The target is a bacterial molybdopterin synthase catalytic subunit, an enzyme of molybdenum cofactor biosynthesis. The site comprises a helix with both charged and hydrophobic side chains, the strand beside it, and parts of the neighbouring loops and a second helix. The binder is an antibody Fv. All structures and binding effects described here are computed, and none is measured.

Target sequence: MKLSLDKLIEKIKMHPEIGMIACHLGIVRGYSKSGEPIKYLKVKYNRRALIEIVNDLKRKPGIKEILVEIAEGERQIGEWIMVVLVAGDTREHTFLVLQQLVDLIKKKVTEKEEY

Starting design: VH: EVQLVESGGGLVQPGGSLRLSCAASGFTNDDAFSNWVRQAPGKGLEWVGEIFGGSFLDTTHYAESVKGRFTISRDDSKNSLYLQMNSLKTEDTAVYYCARLVFVRRPEGGPSFYLFPWGQGTTVTVSS VL: DIVMTQTPLSLSVTPGQPASISCKSSQSLREFYGKTLLNWVLQKPGQSPQRLIYEVSNRDSGVPDRFSGSGSGTDFTLKISRVEAEDVGVYYCMQLDDTITFGQGTKLEIK

Structure prediction before any mutation:
Amino acid sequence: MKLSLDKLIEKIKMHPEIGMIACHLGIVRGYSKSGEPIKYLKVKYNRRALIEIVNDLKRKPGIKEILVEIAEGERQIGEWIMVVLVAGDTREHTFLVLQQLVDLIKKKVTEKEEY
Amino acid sequence: EVQLVESGGGLVQPGGSLRLSCAASGFTNDDAFSNWVRQAPGKGLEWVGEIFGGSFLDTTHYAESVKGRFTISRDDSKNSLYLQMNSLKTEDTAVYYCARLVFVRRPEGGPSFYLFPWGQGTTVTVSS
Amino acid sequence: DIVMTQTPLSLSVTPGQPASISCKSSQSLREFYGKTLLNWVLQKPGQSPQRLIYEVSNRDSGVPDRFSGSGSGTDFTLKISRVEAEDVGVYYCMQLDDTITFGQGTKLEIK
Repeated sequence: MKLSLDKLIEKIKMHPEIGMIACHLGIVRGYSKSGEPIKYLKVKYNRRALIEIVNDLKRKPGIKEILVEIAEGERQIGEWIMVVLVAGDTREHTFLVLQQLVDLIKKKVTEKEEY
Repeated sequence: EVQLVESGGGLVQPGGSLRLSCAASGFTNDDAFSNWVRQAPGKGLEWVGEIFGGSFLDTTHYAESVKGRFTISRDDSKNSLYLQMNSLKTEDTAVYYCARLVFVRRPEGGPSFYLFPWGQGTTVTVSS
Repeated sequence: DIVMTQTPLSLSVTPGQPASISCKSSQSLREFYGKTLLNWVLQKPGQSPQRLIYEVSNRDSGVPDRFSGSGSGTDFTLKISRVEAEDVGVYYCMQLDDTITFGQGTKLEIK
């Protein structure tokens, strides 16, 4: 699937208080965090855990929209794994939530097998 | 009160196509997690697939038995869920139900995934 | 996939007597806001499924108090304290943690 940031941004319901949109795009690297070579990943995630985390973080100060997509299955080097958009009022609020959301997804939502 | 109404079933030959609809009335939520479930004659309930709407960008997942042949979509403006069924097989003969989950905050018990009451279903018969 | 296994698959009960149905999951079900997404539905003869129990132990609206649910982790139980003629049908446990999967069903009949 080809990713289009323009099309993703068009899906955000614009609100007068939105001052920025921040994006995280997770991509498959050719090596693990420990530095070992990898050929590809297999990805799966728990959708109910994702709902919980997104609903909690949507209620943080200044947050207006969150969009998330996670790619499941076999992912080759250079392919995207997740895309996260956070629309918020200020840089402080928006970047904080983006970081928290990505960290929680990696910790509690996704499972990755490296090959 | 919240209701689900399935429609679009009928008799179709193997290899044919049908489009099922599920309309929801009452409470709605953009972050609905909607599913199709089916029941073959004399058999148990079987999950068919899901669509993960709102913030989750209409991401879909399917049971292996229907993958590549069935497509789930939704229309927010009509609060409706669809199942496009192509390349139908006799094994797809079943009553089809929609199963809709929304996140709510109950007055008692707090946050919950509310399952809508089941509708009557719509019958698909795939036969020569 | 989370496999749900029900026992027994069939029950024949004298009216007024208790019934118990077991449901086991192939892995522990996760908690969401301290709740386990394990439901029970009843399908009476010729009808669509109807909600019975949600989140292990909560009765849905209109469900008589002779129905109770319990359990945690991988083991869940539905109990009917005094079976009545209207309780006839097939009972399914239903996990909502990861996709939706159902037990095989337990057919309850009156002797």

Numbering is sequential along each chain. Binder residues are marked VH or VL, and unmarked residues belong to the target. Each mutant is compared with the baseline, the best design up to that point.

The first mutant combines VL Leu96→Val and VL Asp98→Asn in CDR-L3, where the leucine backbone hydrogen-bonds to Arg48 and the aspartate forms a salt bridge with Arg47. There is reason to expect that the pair makes binding neither stronger nor weaker. The asparagine rests against Asn46 and hydrogen-bonds with both arginines, but the salt bridge disappears, as do the backbone bonds from VL positions 96 and 99 to Arg48. Gains and losses probably cancel, and the baseline stands.

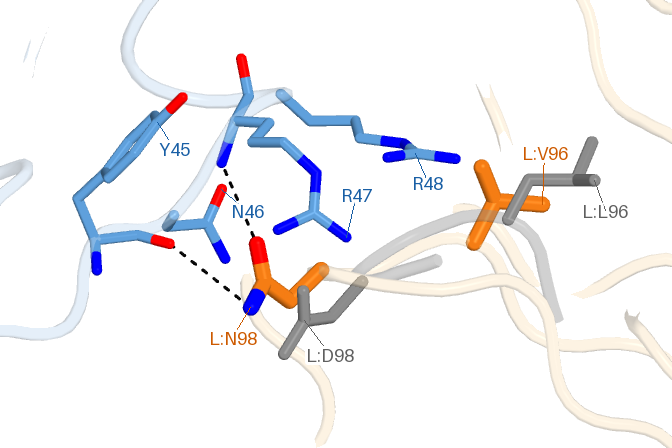
VL Leu96→Val and VL Asp98→Asn beside Tyr45 to Arg48, with old side chains gray, new ones orange and target residues blue. Here and below, any dashes link polar atoms that lie close in one sampled model; the discussion ignores those that don't recur across predictions.

VH Pro111→Gly alters a CDR-H3 residue with no consistent target contact. In silico, affinity improves over the baseline. The glycine only grazes Glu52, but the backbone of VH Gly110 now bonds to Asp56, VH Phe103 reaches Ile51 and VH Phe113 reaches Glu52, while VH Phe33 leaves Arg48. Removing the rigid proline ring plausibly lets the loop settle against the helix. This mutant becomes the baseline.

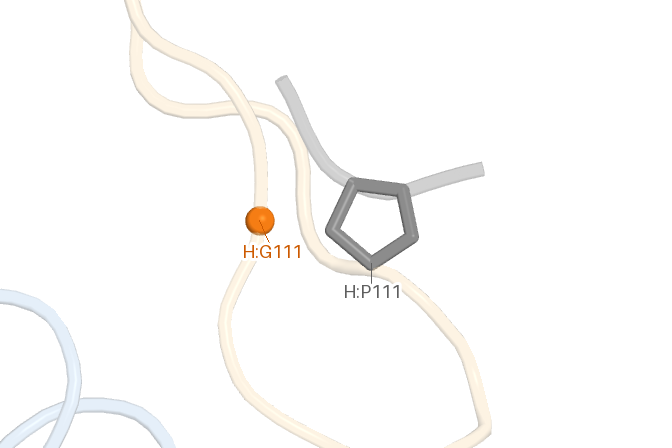
VH Pro111→Gly, with no target residue near enough to be drawn.

VH Ser55→Lys is paired with VL Phe32→Asn. The CDR-H2 serine hydrogen-bonds to Lys58 and the Ile66 backbone, and its main chain pairs with that of Val68; the CDR-L1 phenylalanine lies on Ala49. For this mutant, the predicted strength of binding shrinks. The lysine finds Glu65, Leu67, Lys11 and Glu69, and the asparagine bonds to Glu52. These contacts apparently fail to replace the serine's bonds and a lost salt bridge between VH Asp31 and Lys58, although either mutation could be responsible.

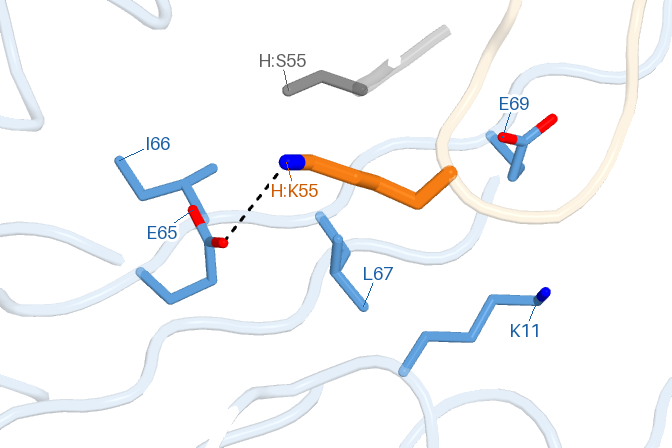
VH Ser55→Lys near Lys11, Glu65, Leu67 and Glu69, with the old binder overlaid on the new pose.

VH Ser55→Val changes the same serine, together with VL Arg30→Val at a CDR-L1 residue that touches Asn46. With the binder so modified, its computed affinity falls sharply. VH Val55 keeps the main-chain bond to Val68 but has no hydroxyl for Lys58 or Ile66, and VH Asp31 again loses its salt bridge. VL Val30 makes no lasting contact, and VL Phe32 leaves Ala49, so both chains may contribute to the loss.

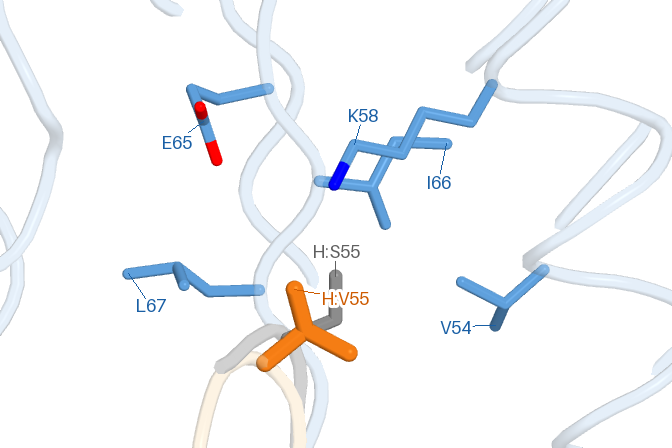
VH Ser55→Val among Val54, Lys58, Glu65, Ile66 and Leu67.

VH Thr59→Asp and VL Leu96→Asp replace a CDR-H2 threonine that skims Arg47 and Glu69 and the leucine whose backbone holds Arg48. The affinity prediction is a large decline from the baseline. VH Asp59 forms a salt bridge with Lys2, and VL Asp96 keeps the backbone bond. However, VH Phe56 loses Val68, VH Phe103 loses Ile51 and VH Gly110 loses Asp56. The cost of desolvating the added carboxylates may outweigh the new ion pair.

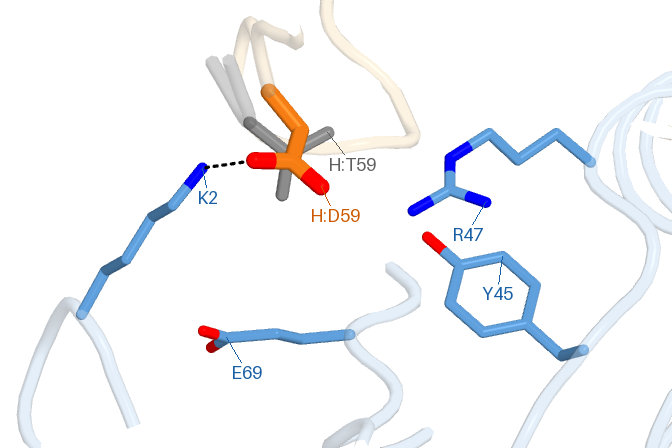
VH Thr59→Asp with Lys2, Tyr45, Arg47 and Glu69.

VH Phe56→Trp accompanies VL Leu96→Glu, again next to Arg48. The CDR-H2 phenylalanine occupies a hydrophobic patch of Leu50, Ile51, Val54 and Val68, between helix and strand. In terms of predicted binding, the pair makes the binder far inferior to the baseline. No reliable pose emerges, so new contacts cannot be assigned. An oversized indole and a poorly accommodated charge are both possible causes.

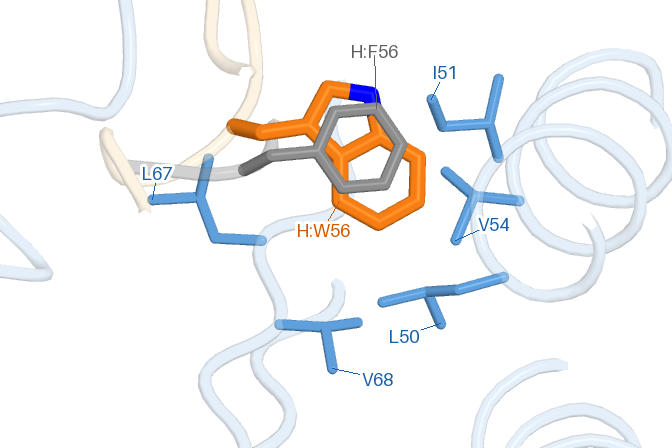
VH Phe56→Trp with Leu50, Ile51, Val54, Leu67 and Val68.

VH Leu57→Ser changes the next CDR-H2 residue, which lies against Leu8, Lys11 and Leu67. The mutation is expected to make binding weaker. The serine touches Glu69 instead, and the contacts of VH Phe56 with Val68 and VH Gly110 with Asp56 lapse. A small polar side chain probably cannot cover this largely nonpolar surface.

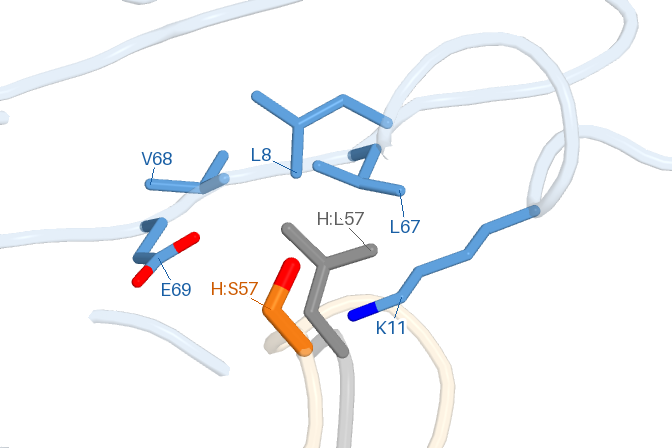
VH Leu57→Ser near Leu8, Lys11, Leu67 and Glu69.

VH Glu50→Gln and VH Gly111→Arg replace a CDR-H2 glutamate that forms a salt bridge with Arg47 and the glycine that grazes Glu52. In silico, affinity declines steeply relative to the baseline. The new arginine pairs with Glu52, but the glutamine hardly reaches Arg47, and backbone bonds from VH Gly110 to Asp56 and VL Thr99 to Arg48 are lost. Neutralizing the glutamate, restricting the loop, or both may explain the result.

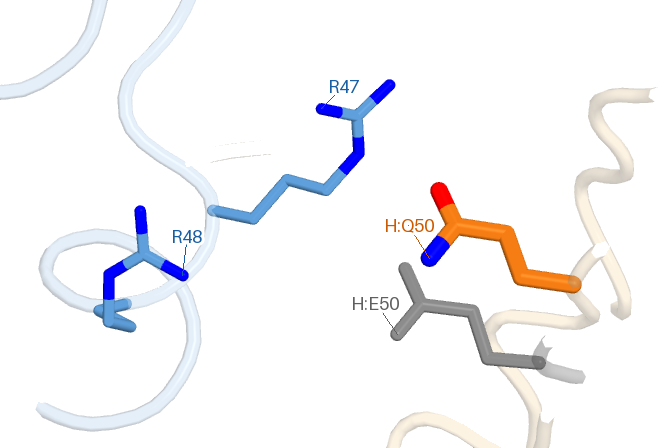
VH Glu50→Gln beside Arg47 and Arg48.

VL Leu96→Gln changes only the leucine that bonds to Arg48 through its backbone. For this mutant, the modelled strength of binding shrinks greatly. The bond survives, VH Phe33 gains contact with Arg47 and Arg48, and VH Arg106 bonds to Arg59, so the contacts do not explain the loss. The leucine may support CDR-L3 or the packing between VH and VL.

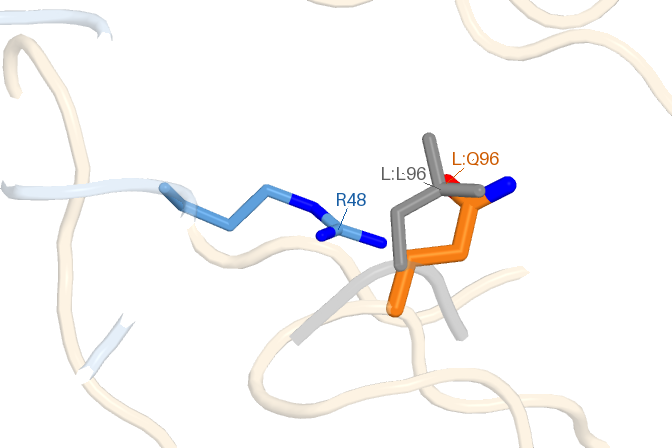
VL Leu96→Gln beside Arg48.

VL Leu37→Tyr replaces a CDR-L1 residue resting on Arg48. With this modification, predicted affinity holds steady. The tyrosine gives up that packing and hydrogen-bonds to Glu52, apparently an even exchange. The mutation is not carried forward.

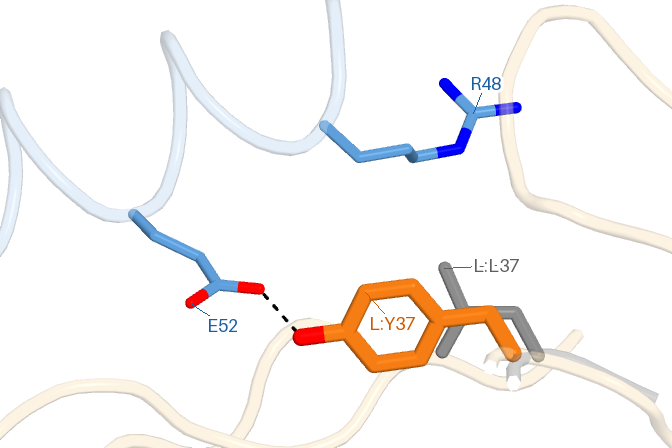
VL Leu37→Tyr with Arg48 and Glu52.

VL Asp98→Asn is combined with VL Thr99→Asp in CDR-L3. In the current baseline the aspartate has no persistent contact, and the threonine backbone bonds to Arg48. The affinity prediction is an improvement over the baseline. VL Asn98 hydrogen-bonds to the backbones of Tyr45 and Arg47 and uses its own backbone to engage both arginines, while VL Asp99 forms a salt bridge with Arg47. Moving the charge along by one position seems to allow both a hydrogen-bond network and an ion pair, though neither mutation is tested alone. Both enter the baseline.

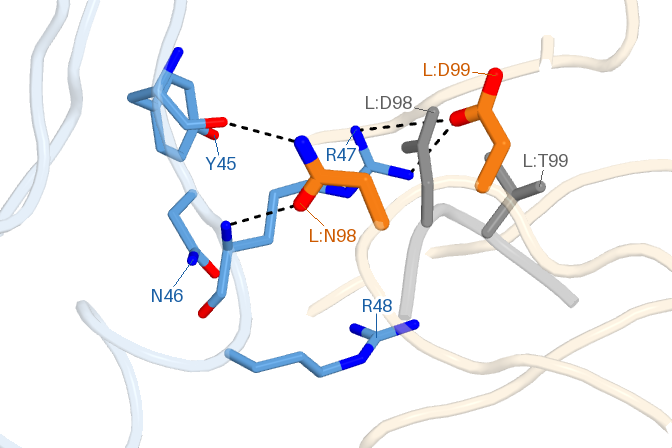
VL Asp98→Asn and VL Thr99→Asp with Tyr45, Asn46, Arg47 and Arg48.

VL Asp99→Trp replaces the aspartate now paired with Arg47. In terms of binding, the mutant is predicted to be far inferior to the baseline. The indole lies on Arg47 and the backbone bonds to Arg48, but Arg47 loses its salt bridges to both this position and VH Glu50. VL Asn98 also releases Tyr45. Aromatic bulk appears a poor substitute for charge around this arginine.

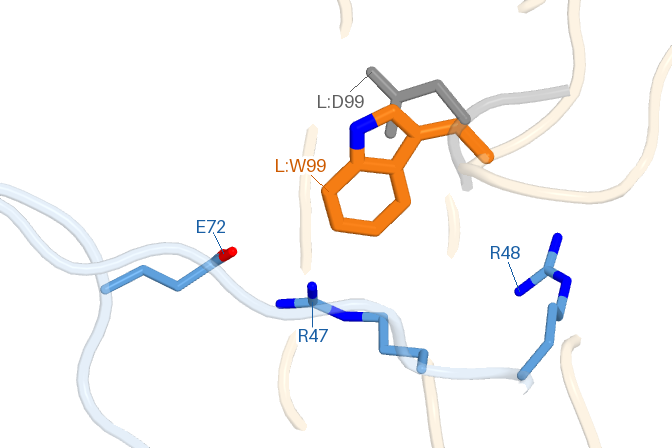
VL Asp99→Trp near Arg47, Arg48 and Glu72.

VH Gly54→Ala, at a CDR-H2 residue in marginal contact with Leu67, comes with VL Leu96→Tyr at the backbone partner of Arg48. There is reason to expect much weaker binding. Both positions keep their contacts, but VH Phe56 loses Val68, framework residue VH His61 loses its bond to Glu72, and VL Asn98 loses Tyr45. Added bulk at either site may shift the surrounding loops.

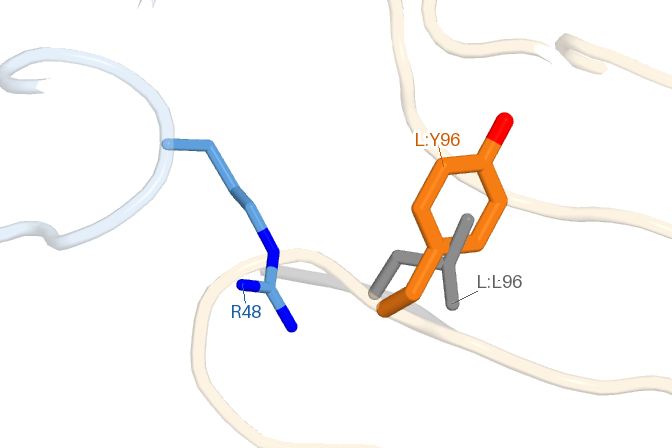
VL Leu96→Tyr beside Arg48.

VH Phe56→Leu replaces the ring that covers Leu50, Ile51, Val54 and Val68. In silico, affinity declines relative to the baseline. Leucine stays on the patch but no longer reaches Val54. VH Ser55 also loses its bond to Ile66, and CDR-H3 loses some packing against Ile51 and Arg59. The smaller side chain probably underfills the patch.

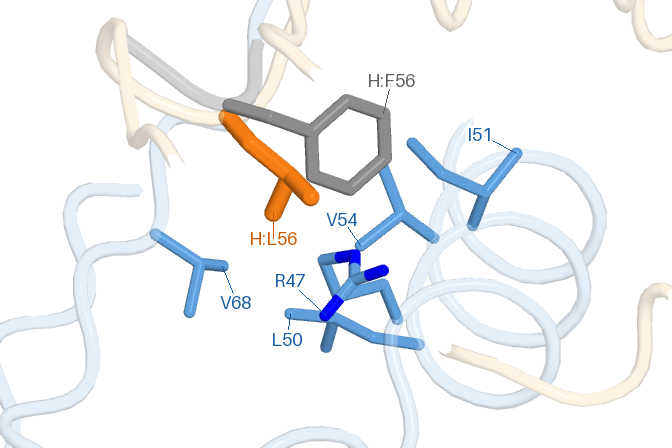
VH Phe56→Leu among Arg47, Leu50, Ile51, Val54 and Val68.

VL Phe32→Ile changes a ring that now touches Ala49 and Glu52. For this mutant, the computed strength of binding persists. Isoleucine retains only Ala49, and VL Tyr33 loses its bond to Asp56, while VL Asp97 gains hydrogen bonds to Asn46. These shifts may offset each other, and the baseline is unchanged.

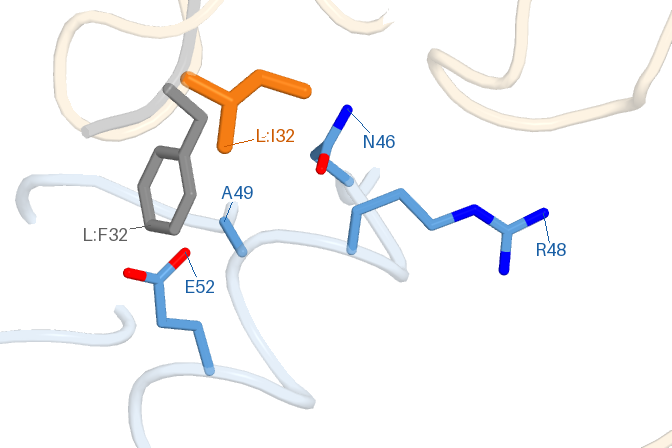
VL Phe32→Ile with Asn46, Arg48, Ala49 and Glu52.

VH Ser55→Ile alters only the serine bonded to Lys58, Ile66 and Val68. With the binder modified in this way, its predicted affinity falls. Isoleucine preserves the main-chain pairing with Val68 and leans on Val54 and Ile66, but the other hydrogen bonds are gone. Nonpolar contact apparently does not repay the loss of the hydroxyl, in agreement with the mutants carrying lysine or valine here.

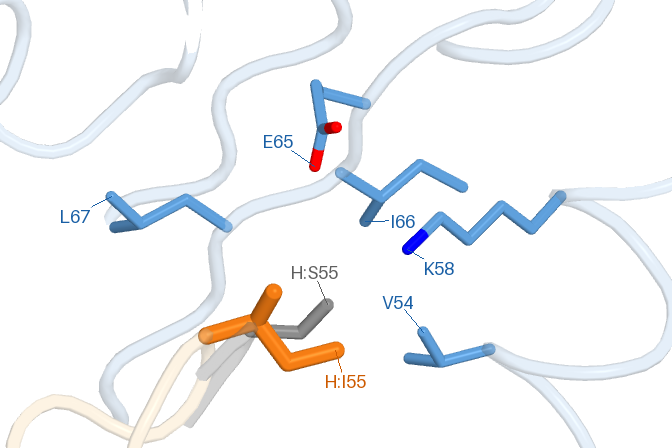
VH Ser55→Ile among Val54, Lys58, Glu65, Ile66 and Leu67.

VL Asp97→Leu replaces a CDR-L3 residue that only brushes Asn46 and Arg48. The affinity prediction shows no real departure from the baseline. Leucine is equally peripheral, which probably explains the tolerance, although VL Arg30 leaves Asn46 and VL Asn98 loses its bond to Tyr45. The mutation is not retained.

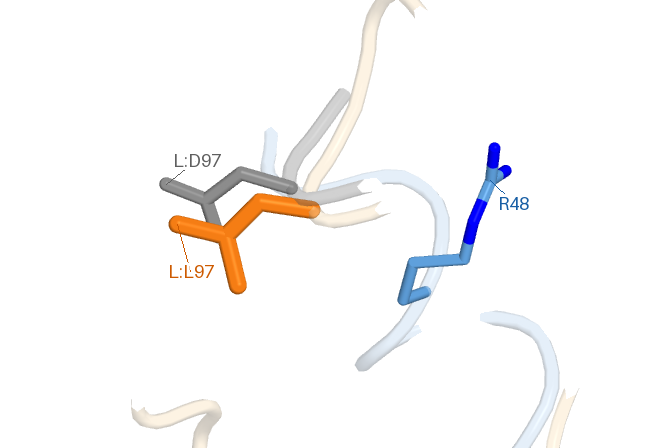
VL Asp97→Leu beside Arg48.

The best design overall carries VH Pro111→Gly, VL Asp98→Asn and VL Thr99→Asp. It is predicted to bind far better than the starting design, and its interface is modelled with confidence.

Final design: VH: EVQLVESGGGLVQPGGSLRLSCAASGFTNDDAFSNWVRQAPGKGLEWVGEIFGGSFLDTTHYAESVKGRFTISRDDSKNSLYLQMNSLKTEDTAVYYCARLVFVRRPEGGGSFYLFPWGQGTTVTVSS VL: DIVMTQTPLSLSVTPGQPASISCKSSQSLREFYGKTLLNWVLQKPGQSPQRLIYEVSNRDSGVPDRFSGSGSGTDFTLKISRVEAEDVGVYYCMQLDNDITFGQGTKLEIK

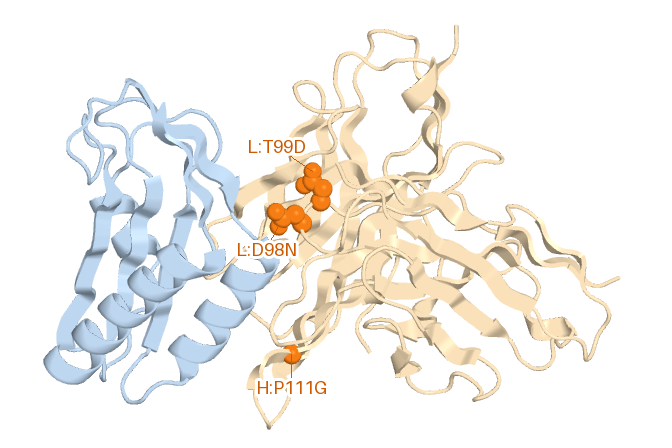
The final complex, with the target pale blue, the binder pale orange and the side chains that differ from the start as orange spheres.

The predictions favor a binder that covers the hydrophobic surface between helix and strand and satisfies the polar groups around it. In CDR-H2, this means phenylalanine at VH 56 for Leu50, Ile51, Val54 and Val68, a nonpolar leucine at VH 57 for Leu8 and Leu67, and a small hydroxyl side chain at VH 55 for Lys58 and the strand edge. Around Arg47 and Arg48, they favor carboxylates at VH 50 and VL 99, together with a neutral amide at VL 98 that bonds to the target backbone. Glycine at VH 111 appears to help CDR-H3 lie along the helix.

The changes to avoid are those that remove the VH Ser55 hydroxyl, shrink the hydrophobic CDR-H2 residues or deprive Arg47 of its acidic partners. Charged, polar or aromatic replacements for VL Leu96 are also disfavored: every mutant carrying one is predicted to bind much more weakly, although only glutamine is tested alone. VL positions 32, 37 and 97 tolerate the single mutations tried without benefit, and a new salt bridge elsewhere brings no predicted gain in mutants that also lose established contacts.